An arginine at the edge of a hydrophobic patch is the most distinctive residue of this site, offering a binder both a charge to pair with and a long side chain to lie against. The target is a CoA-binding domain-containing protein from Bacilli, possibly just one domain of it, and the design is a 93-residue minibinder. All structures here are modeled, so read every effect on binding as a prediction rather than a measurement.

Target sequence: MFENPNSEQMATILKGAKTIAVVGLSDQPDRESYAVAKEMQNRGYRIIPVNPNISSALGEKAYHSLQDIPDPYEIINVFRRSEALPAVVIEANATACPVIWAQQGVYNEEAAKLAEAAGKTMIMDRCIMVMHSLFVKGKA

Starting binder: QRMSPEAMLEMLKSLIEEGVESEEIQRDMLEAARWFKRFSGGRLTLKSLISFVRELQEFLRLRGGEAAERAIKMLDEFIEKLKKALAEEEAEQ

Backbone model:
Amino acid sequence: MFENPNSEQMATILKGAKTIAVVGLSDQPDRESYAVAKEMQNRGYRIIPVNPNISSALGEKAYHSLQDIPDPYEIINVFRRSEALPAVVIEANATACPVIWAQQGVYNEEAAKLAEAAGKTMIMDRCIMVMHSLFVKGKA
Amino acid sequence: QRMSPEAMLEMLKSLIEEGVESEEIQRDMLEAARWFKRFSGGRLTLKSLISFVRELQEFLRLRGGEAAERAIKMLDEFIEKLKKALAEEEAEQ
Repeated sequence: MFENPNSEQMATILKGAKTIAVVGLSDQPDRESYAVAKEMQNRGYRIIPVNPNISSALGEKAYHSLQDIPDPYEIINVFRRSEALPAVVIEANATACPVIWAQQGVYNEEAAKLAEAAGKTMIMDRCIMVMHSLFVKGKA
Repeated sequence: QRMSPEAMLEMLKSLIEEGVESEEIQRDMLEAARWFKRFSGGRLTLKSLISFVRELQEFLRLRGGEAAERAIKMLDEFIEKLKKALAEEEAEQ
């Protein structure tokens, strides 16, 4: 049975990261993925968009896939339907990135098994921005 | 009559405003609640709200102190209300 990392583990992940690859990042400011990614960018993270349907977002070039990204990233943040999460995890498992963070409302047990089998840390059904606010922001 | 998850979230915001003694901690908790509501997308559930309240308690534990402990106890009582509402919801299904 899948269980998310605890608050201390999530805080460690967030404090240790510099760059977040955001799968499903929209270039439209009114979309959830944009609002969350923009706020994380304001908090000091570099945001790399991964979305084959856009050319850029938040001042960064968008890539078609996780493997196209030439720079290191420590978190893959996923804004996709839960049914699409396993395919994203298979793609993520081919990268060096250690953490897959599926957004609030995104949950898939098969995806969790695939990530665990590849030695990746999986977080699901949690807003990265809210977790940062609670467990990182406001602490030095 | 059973309260909706949305009504329970508004009760939580009121409890934070009235029961969290530090203005800084109160502000942080209310900001987190606002974003939590925004990203629930109209599909807020009692289970997700219970999980969120427990995360607020963990935030309070990290701060420590007597005021934080009083706020944690206030939230324990609120969680019991949420659990009761969840049990009633499940019995009706």

The binder meets the target with helices 2 and 3. Helix 2 lays aromatic side chains around target Met129 and Gln104, while helix 3 runs from that arginine, Arg126, to target Leu134 and Phe135. Each round makes substitutions in the parent, meaning the best binder so far.

## Round 1: Ser51Asp + Leu62Met

Both positions are on helix 3, where Ser51 grazes target Arg126 and Leu62 rests against target Phe135. The variant outperforms the starting design in silico and becomes the parent.

Asp51 forms a salt bridge with the arginine, and Met62 keeps the contact with the phenylalanine. Either the added charge pair or the more flexible methionine could be responsible.

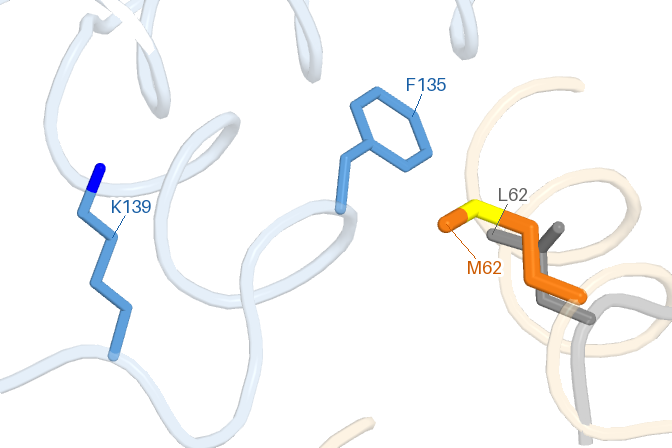
Leu62Met is shown with the old side chain in gray, the new one in orange, and target Phe135 and Lys139 in blue. Dashes in these pictures mark polar contacts in a single prediction; only those that persist from model to model count as bonds in the text.

## Round 2: Ala32Pro + Glu55Asp

Ala32, on helix 2, touches target Leu134. Glu55, on helix 3, pairs with target Arg126 and lies against it, Met131 and Phe135. This combination outperforms the parent in silico, and both substitutions carry forward.

Pro32 still meets the leucine, and Asp55 retains the salt bridge and both hydrophobic neighbors. Binder Phe59 now reaches target Gly138, whose backbone also hydrogen-bonds to binder Arg63. The helices may be seated a little differently, though neither substitution is isolated.

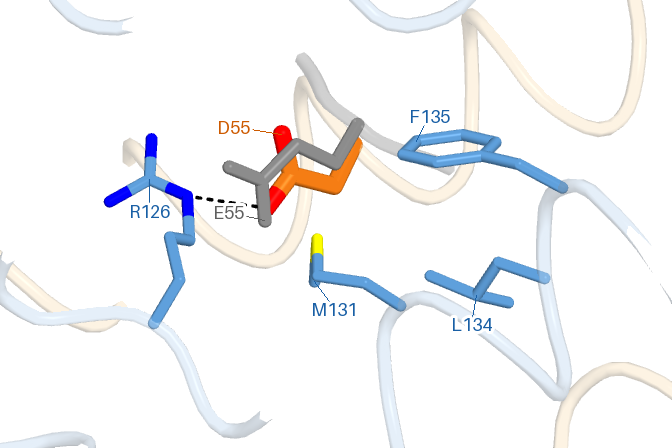
Glu55Asp is shown with target Arg126, Met131, Leu134 and Phe135.

## Round 3: Lys13Phe + Leu56Met + Phe59Met

Lys13, on helix 1, has no lasting contact with the target. On helix 3, Leu56 and Phe59 share target Leu134, and Phe59 also meets target Gly138. In silico, the triple substitution outperforms the parent and replaces it.

Phe13 stays off the interface and Met56 only brushes the leucine, but Met59 spans target Leu134 and Phe135. Binder Trp35 gains target Glu39, binder Phe36 gains target Val130, and binder Arg43 forms a salt bridge with target Glu32. Meanwhile, binder Asp55 loses target Phe135, and binder Glu58 loses target Ser7. Flexible methionines may let helix 2 settle more snugly.

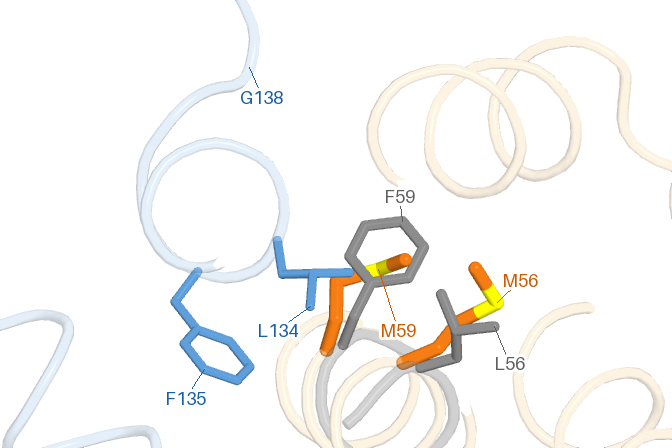
Phe59Met and Leu56Met appear beside target Leu134, Phe135 and Gly138.

## Round 4: Arg43Phe + Asp51Glu + Phe52Leu

Arg43, in a binder loop, pairs with target Glu32 and hydrogen-bonds to the backbone of target Gln104. On helix 3, Asp51 pairs with target Arg126 close to the like-charged Asp125, and Phe52 covers target Val130 and Leu134. The variant underperforms in silico by a wide margin and is dropped.

Glu51 keeps its salt bridge, but Phe43 merely rests on target Gly105, and Leu52 scarcely reaches target Val130. Binder Phe36 loses that valine, and binder Ser40 loses its hydrogen bond to target Gln104. Lost polar links and thinner packing are both plausible causes.

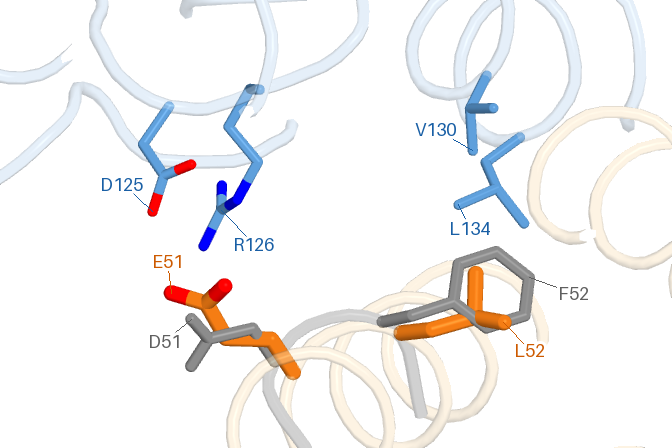
Asp51Glu and Phe52Leu are drawn with target Asp125, Arg126, Val130 and Leu134.

## Round 5: Glu31Ala + Pro32Ile

On helix 2, Glu31 forms a salt bridge with target Lys137, and Pro32 sits against target Leu134. The pair heavily underperforms in silico, so the parent stays.

The modeled binder has no reliable placement, leaving no new contacts to interpret. A branched isoleucine might fit poorly where the compact proline sits, but that is conjecture.

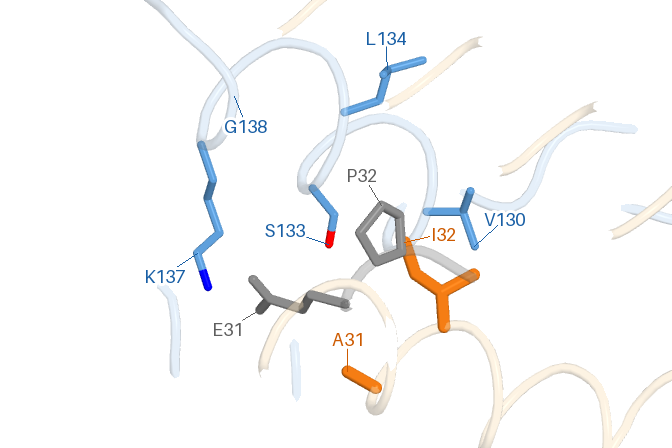
Pro32Ile and Glu31Ala are shown near target Ser133, Leu134 and Lys137.

## Round 6: Phe36Asn + Arg43His + Glu58Val

Phe36, on helix 2, contacts target Val130. Arg43 links the loop to target Glu32 and Gln104, and Glu58, on helix 3, leans on target Phe135. In silico this set underperforms severely and is not kept.

How it would dock is uncertain. On general grounds, asparagine removes hydrophobic surface, and a short, mostly neutral histidine is a poor partner for glutamate.

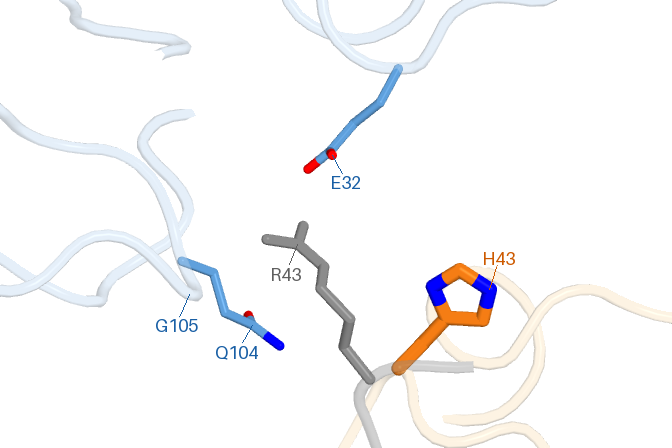
Arg43His, with the variant laid onto the parent's pose, is shown with target Glu32, Gln104 and Gly105.

## Round 7: Asp28Asn + Asp55Tyr

Asp28, on helix 2, has no consistent target partner, whereas Asp55 pairs with target Arg126 and touches target Met131. The result greatly underperforms the parent in silico and is set aside.

Tyr55 lies against target Met10, Arg126, Met131 and Phe135, but offers the arginine a hydrogen bond in place of a salt bridge. Binder Asp51 stops packing against that arginine, and binder Glu58 leaves the phenylalanine. Extra surface apparently cannot repay the missing charge, although Asp28Asn may contribute.

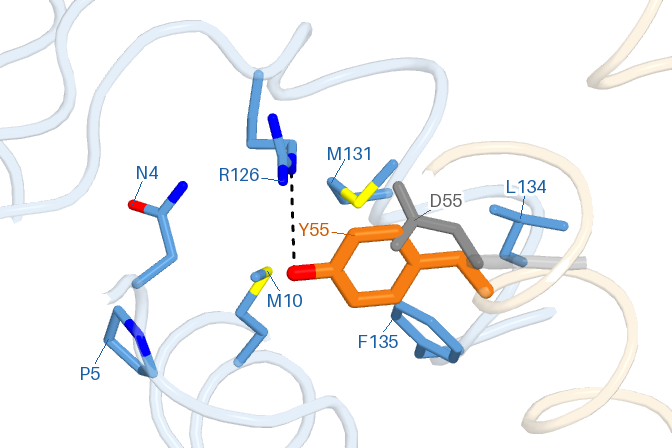
Asp55Tyr appears among target Met10, Arg126, Met131 and Phe135.

## Round 8: Phe39Ser + Asp55Thr

Phe39, on helix 2, nestles among target Glu32, Ala35, Val36 and Met129, while Asp55 engages target Arg126 and Met131. The parent far outperforms this variant in silico and is retained.

Ser39 hydrogen-bonds to target Glu32 and Gln103 and touches target Cys127. Thr55 meets target Met131, Leu134 and Phe135 but makes no salt bridge. These contacts probably fail to compensate for losing a well-packed ring, a charge pair, or both.

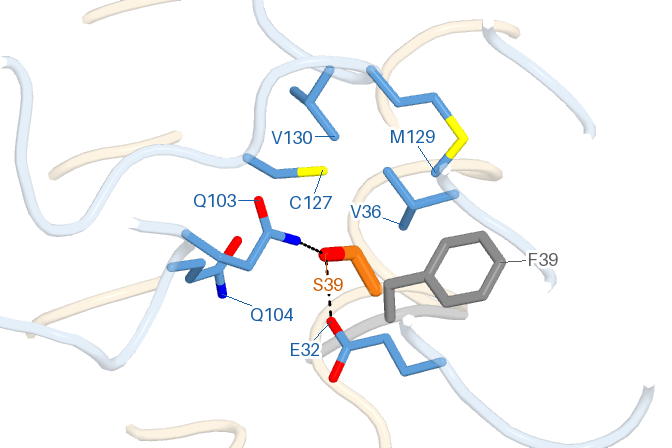
Phe39Ser is drawn with target Glu32, Val36, Gln103, Cys127 and Met129.

## Round 9: Asp51Leu + Met59Thr

Along helix 3, Asp51 pairs with target Arg126, and Met59 covers target Leu134 and Phe135. Together the substitutions underperform sharply in silico, and neither is kept.

Leu51 only skims the arginine. Thr59 trades its hydrophobic packing for a hydrogen bond to the backbone of target Leu134, and binder Phe36 loses target Val130. Threonine may be too short and polar for this patch.

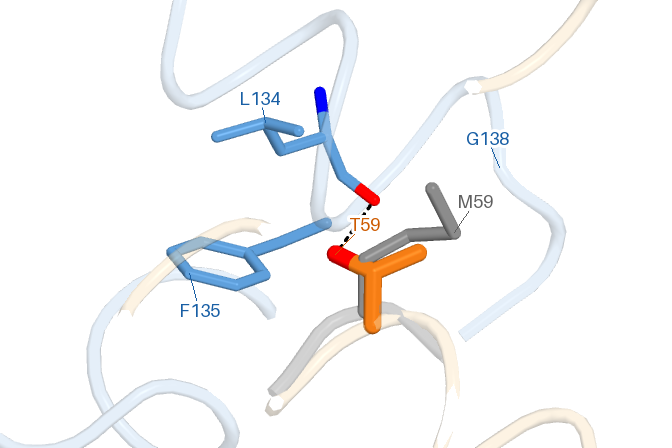
Met59Thr is shown beside target Leu134, Phe135 and Gly138.

## Round 10: Arg38Glu + Arg43Met

Arg38, on helix 2, makes no persistent target contact, and Arg43 holds target Glu32 and the Gln104 backbone. The variant roughly matches the parent in silico, and the parent stays.

Glu38 finds no partner, and Met43 just grazes target Glu32. The loop's salt bridge therefore seems dispensable here, unless the charge reversal at position 38 offsets its loss.

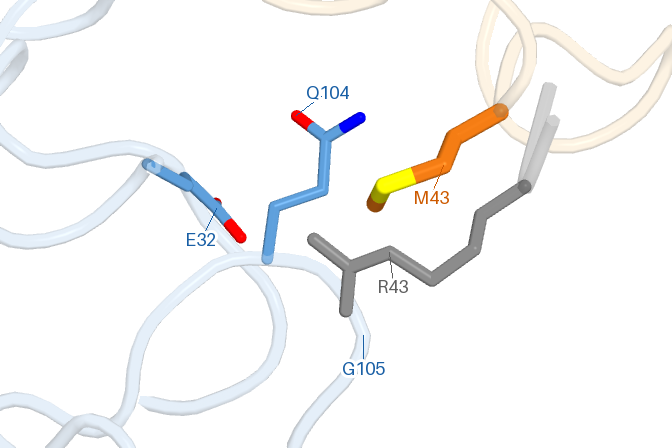
Arg43Met appears with target Glu32, Gln104 and Gly105.

## Round 11: Phe36Val + Glu58Ile + Met62Arg

Phe36 touches target Val130, while Glu58 and Met62 both contact target Phe135. This trio underperforms by a large margin in silico and is discarded.

No dependable binding arrangement emerges. Round 6 also replaces Phe36 and puts a beta-branched residue at position 58, so suspicion falls on the lost ring or on a less stable helix 3. Arg62 could matter too.

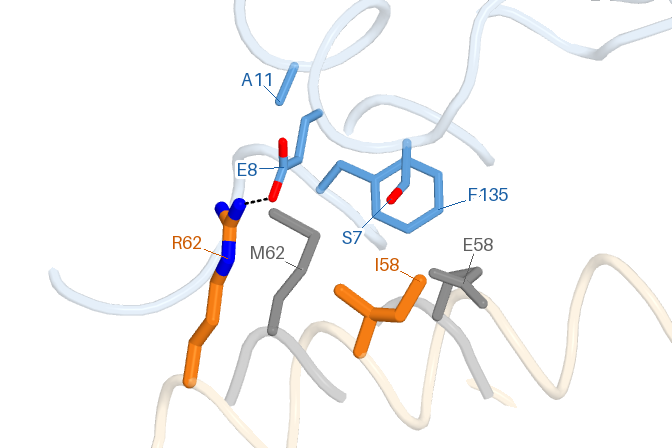
Met62Arg and Glu58Ile are drawn with target Ser7, Glu8, Ala11 and Phe135.

## Round 12: Pro32Asn + Arg38Met + Asp51Lys

Pro32 rests on target Leu134, Arg38 has no regular partner, and Asp51 pairs with target Arg126. In silico, the variant strongly underperforms, leaving the parent in place.

Asn32 contacts and hydrogen-bonds to target Ser133 and Leu134, the latter through its backbone. Lys51 pairs with target Asp125 but brings positive charge near target Arg126. Binder Phe36 and Ser40 lose target Val130 and Gln104 respectively, suggesting that helix 2 is less well seated.

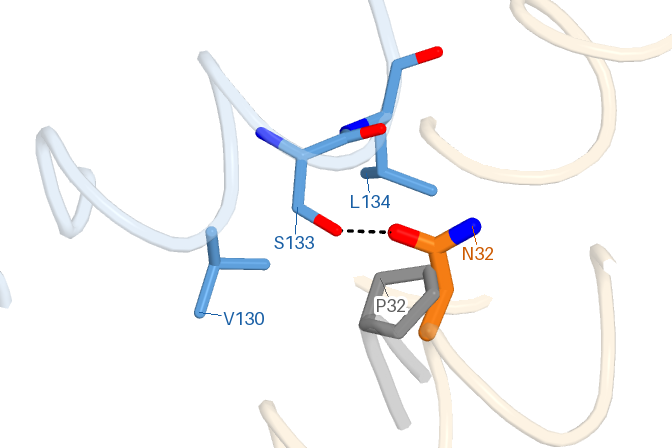
Pro32Asn is shown with target Val130, Ser133 and Leu134.

## Round 13: Pro32Ala + Met59Phe

Both substitutions restore starting residues. In the parent, Pro32 and Met59 flank target Leu134, and Met59 also reaches target Phe135. The double reversion greatly underperforms in silico and is not adopted.

Ala32 and Phe59 both touch the leucine, but binder Trp35, Phe36 and Phe52 lose target Glu39, Val130 and Leu134 respectively. The proline, the methionine or both seem to help neighboring aromatics reach the target.

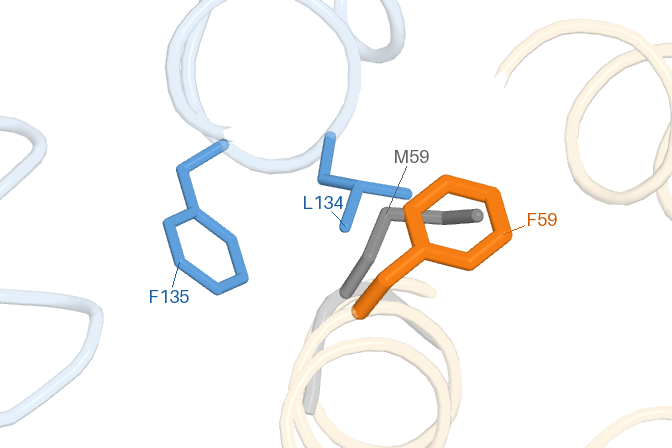
Met59Phe appears beside target Leu134 and Phe135.

## Round 14: Arg38Leu + Arg43Lys

Arg38 lacks a stable target contact, while Arg43 bonds to target Glu32 and Gln104. The pair underperforms drastically in silico, so the parent carries on.

The binder cannot be placed with confidence, and contacts do not explain the result, especially as lysine preserves the loop's charge.

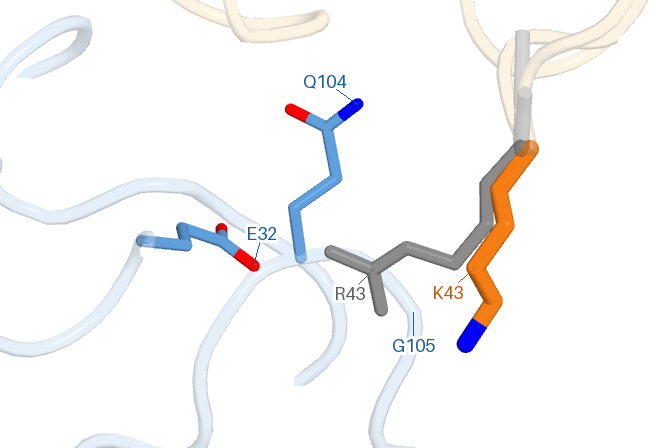
Arg43Lys, with the variant laid onto the parent's pose, is drawn with target Glu32, Gln104 and Gly105.

## Round 15: Ser22Asp + Arg43Lys + Glu58Gly

Ser22 lies in a loop without a steady target partner, Arg43 engages target Glu32 and Gln104, and Glu58 leans on target Phe135. This variant outperforms the parent in silico, and all three substitutions carry forward.

Lys43 keeps the salt bridge and backbone hydrogen bond, and also lies along target Gln104. Asp22 stays off the interface, and Gly58 only brushes target Ser7 and Phe135. Binder Phe39, Met56 and Met62 gain packing against target Cys127, Leu134 and Glu8 respectively, perhaps because glycine permits a closer approach. Since Lys43 is tolerated here, round 14 more likely reflects Leu38 or that particular combination.

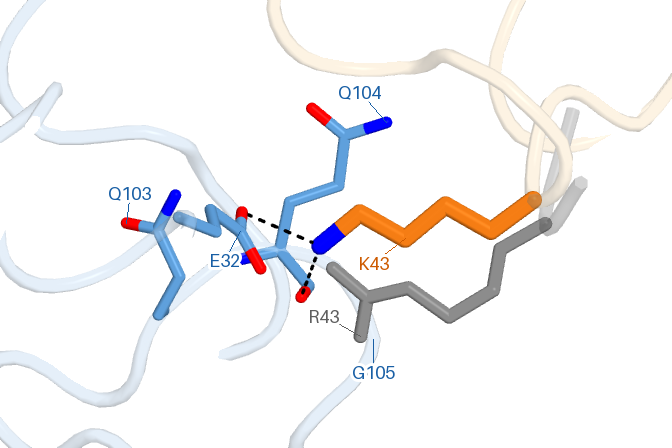
Arg43Lys is shown with target Glu32, Gln103, Gln104 and Gly105.

## Round 16: Glu31Ile + Asp51Ala

In this parent, Glu31 only grazes target Ser133, and Asp51 pairs with target Arg126 near target Asp125. In silico the variant performs about level with the parent, which is kept.

Ile31 makes glancing contact with target Ala140, as Ala51 does with the arginine. Losing the salt bridge may cost little because repulsion from target Asp125 disappears with it.

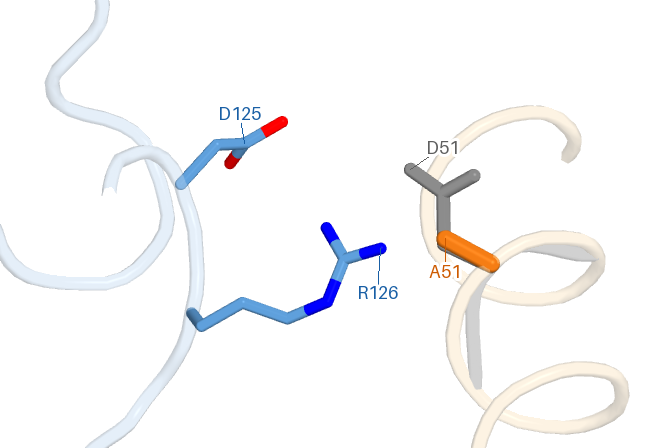
Asp51Ala appears with target Asp125 and Arg126.

## The resulting design

The best design is the round 15 variant, which far outperforms the start in silico. It carries Lys13Phe + Ser22Asp + Ala32Pro + Arg43Lys + Ser51Asp + Glu55Asp + Leu56Met + Glu58Gly + Phe59Met + Leu62Met, and its interface is predicted with confidence.

Final binder: QRMSPEAMLEMLFSLIEEGVEDEEIQRDMLEPARWFKRFSGGKLTLKSLIDFVRDMQGMLRMRGGEAAERAIKMLDEFIEKLKKALAEEEAEQ

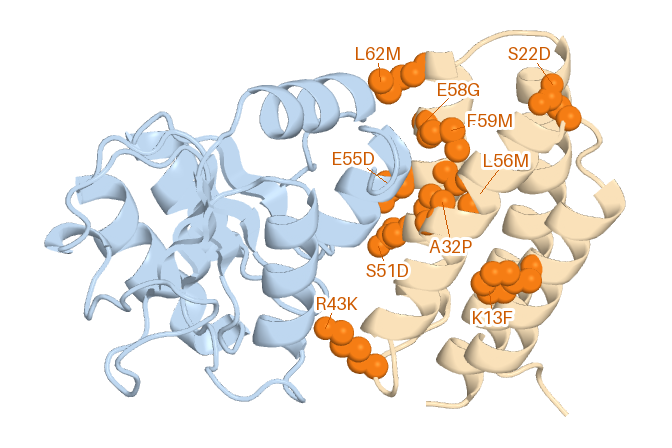
The whole complex shows the target in pale blue and the binder in pale orange, with side chains that differ from the start as orange spheres.

## What this target wants

The predictions favor broad hydrophobic cover from target Met129 to Phe135. Binder aromatics Trp35, Phe36, Phe39 and Phe52 supply much of it, with compact Pro32 and flexible Met56 and Met59 surrounding target Leu134.

They also favor a short acid at binder position 55 facing target Arg126, while the second acid at 51 looks optional. Binder Ser40 and Lys43 provide polar links around target Gln104 and Glu32, though the charge at 43 may be replaceable. Binder position 58 appears not to need a side chain.

Because the substitutions come in groups, the warnings are inferences. The predictions disfavor shrinking the binder's phenylalanines at 36, 39 and 52, removing the charge at 55, enlarging position 32, placing beta-branched residues at 58 or 59, and trading hydrophobic packing for hydrogen bonds.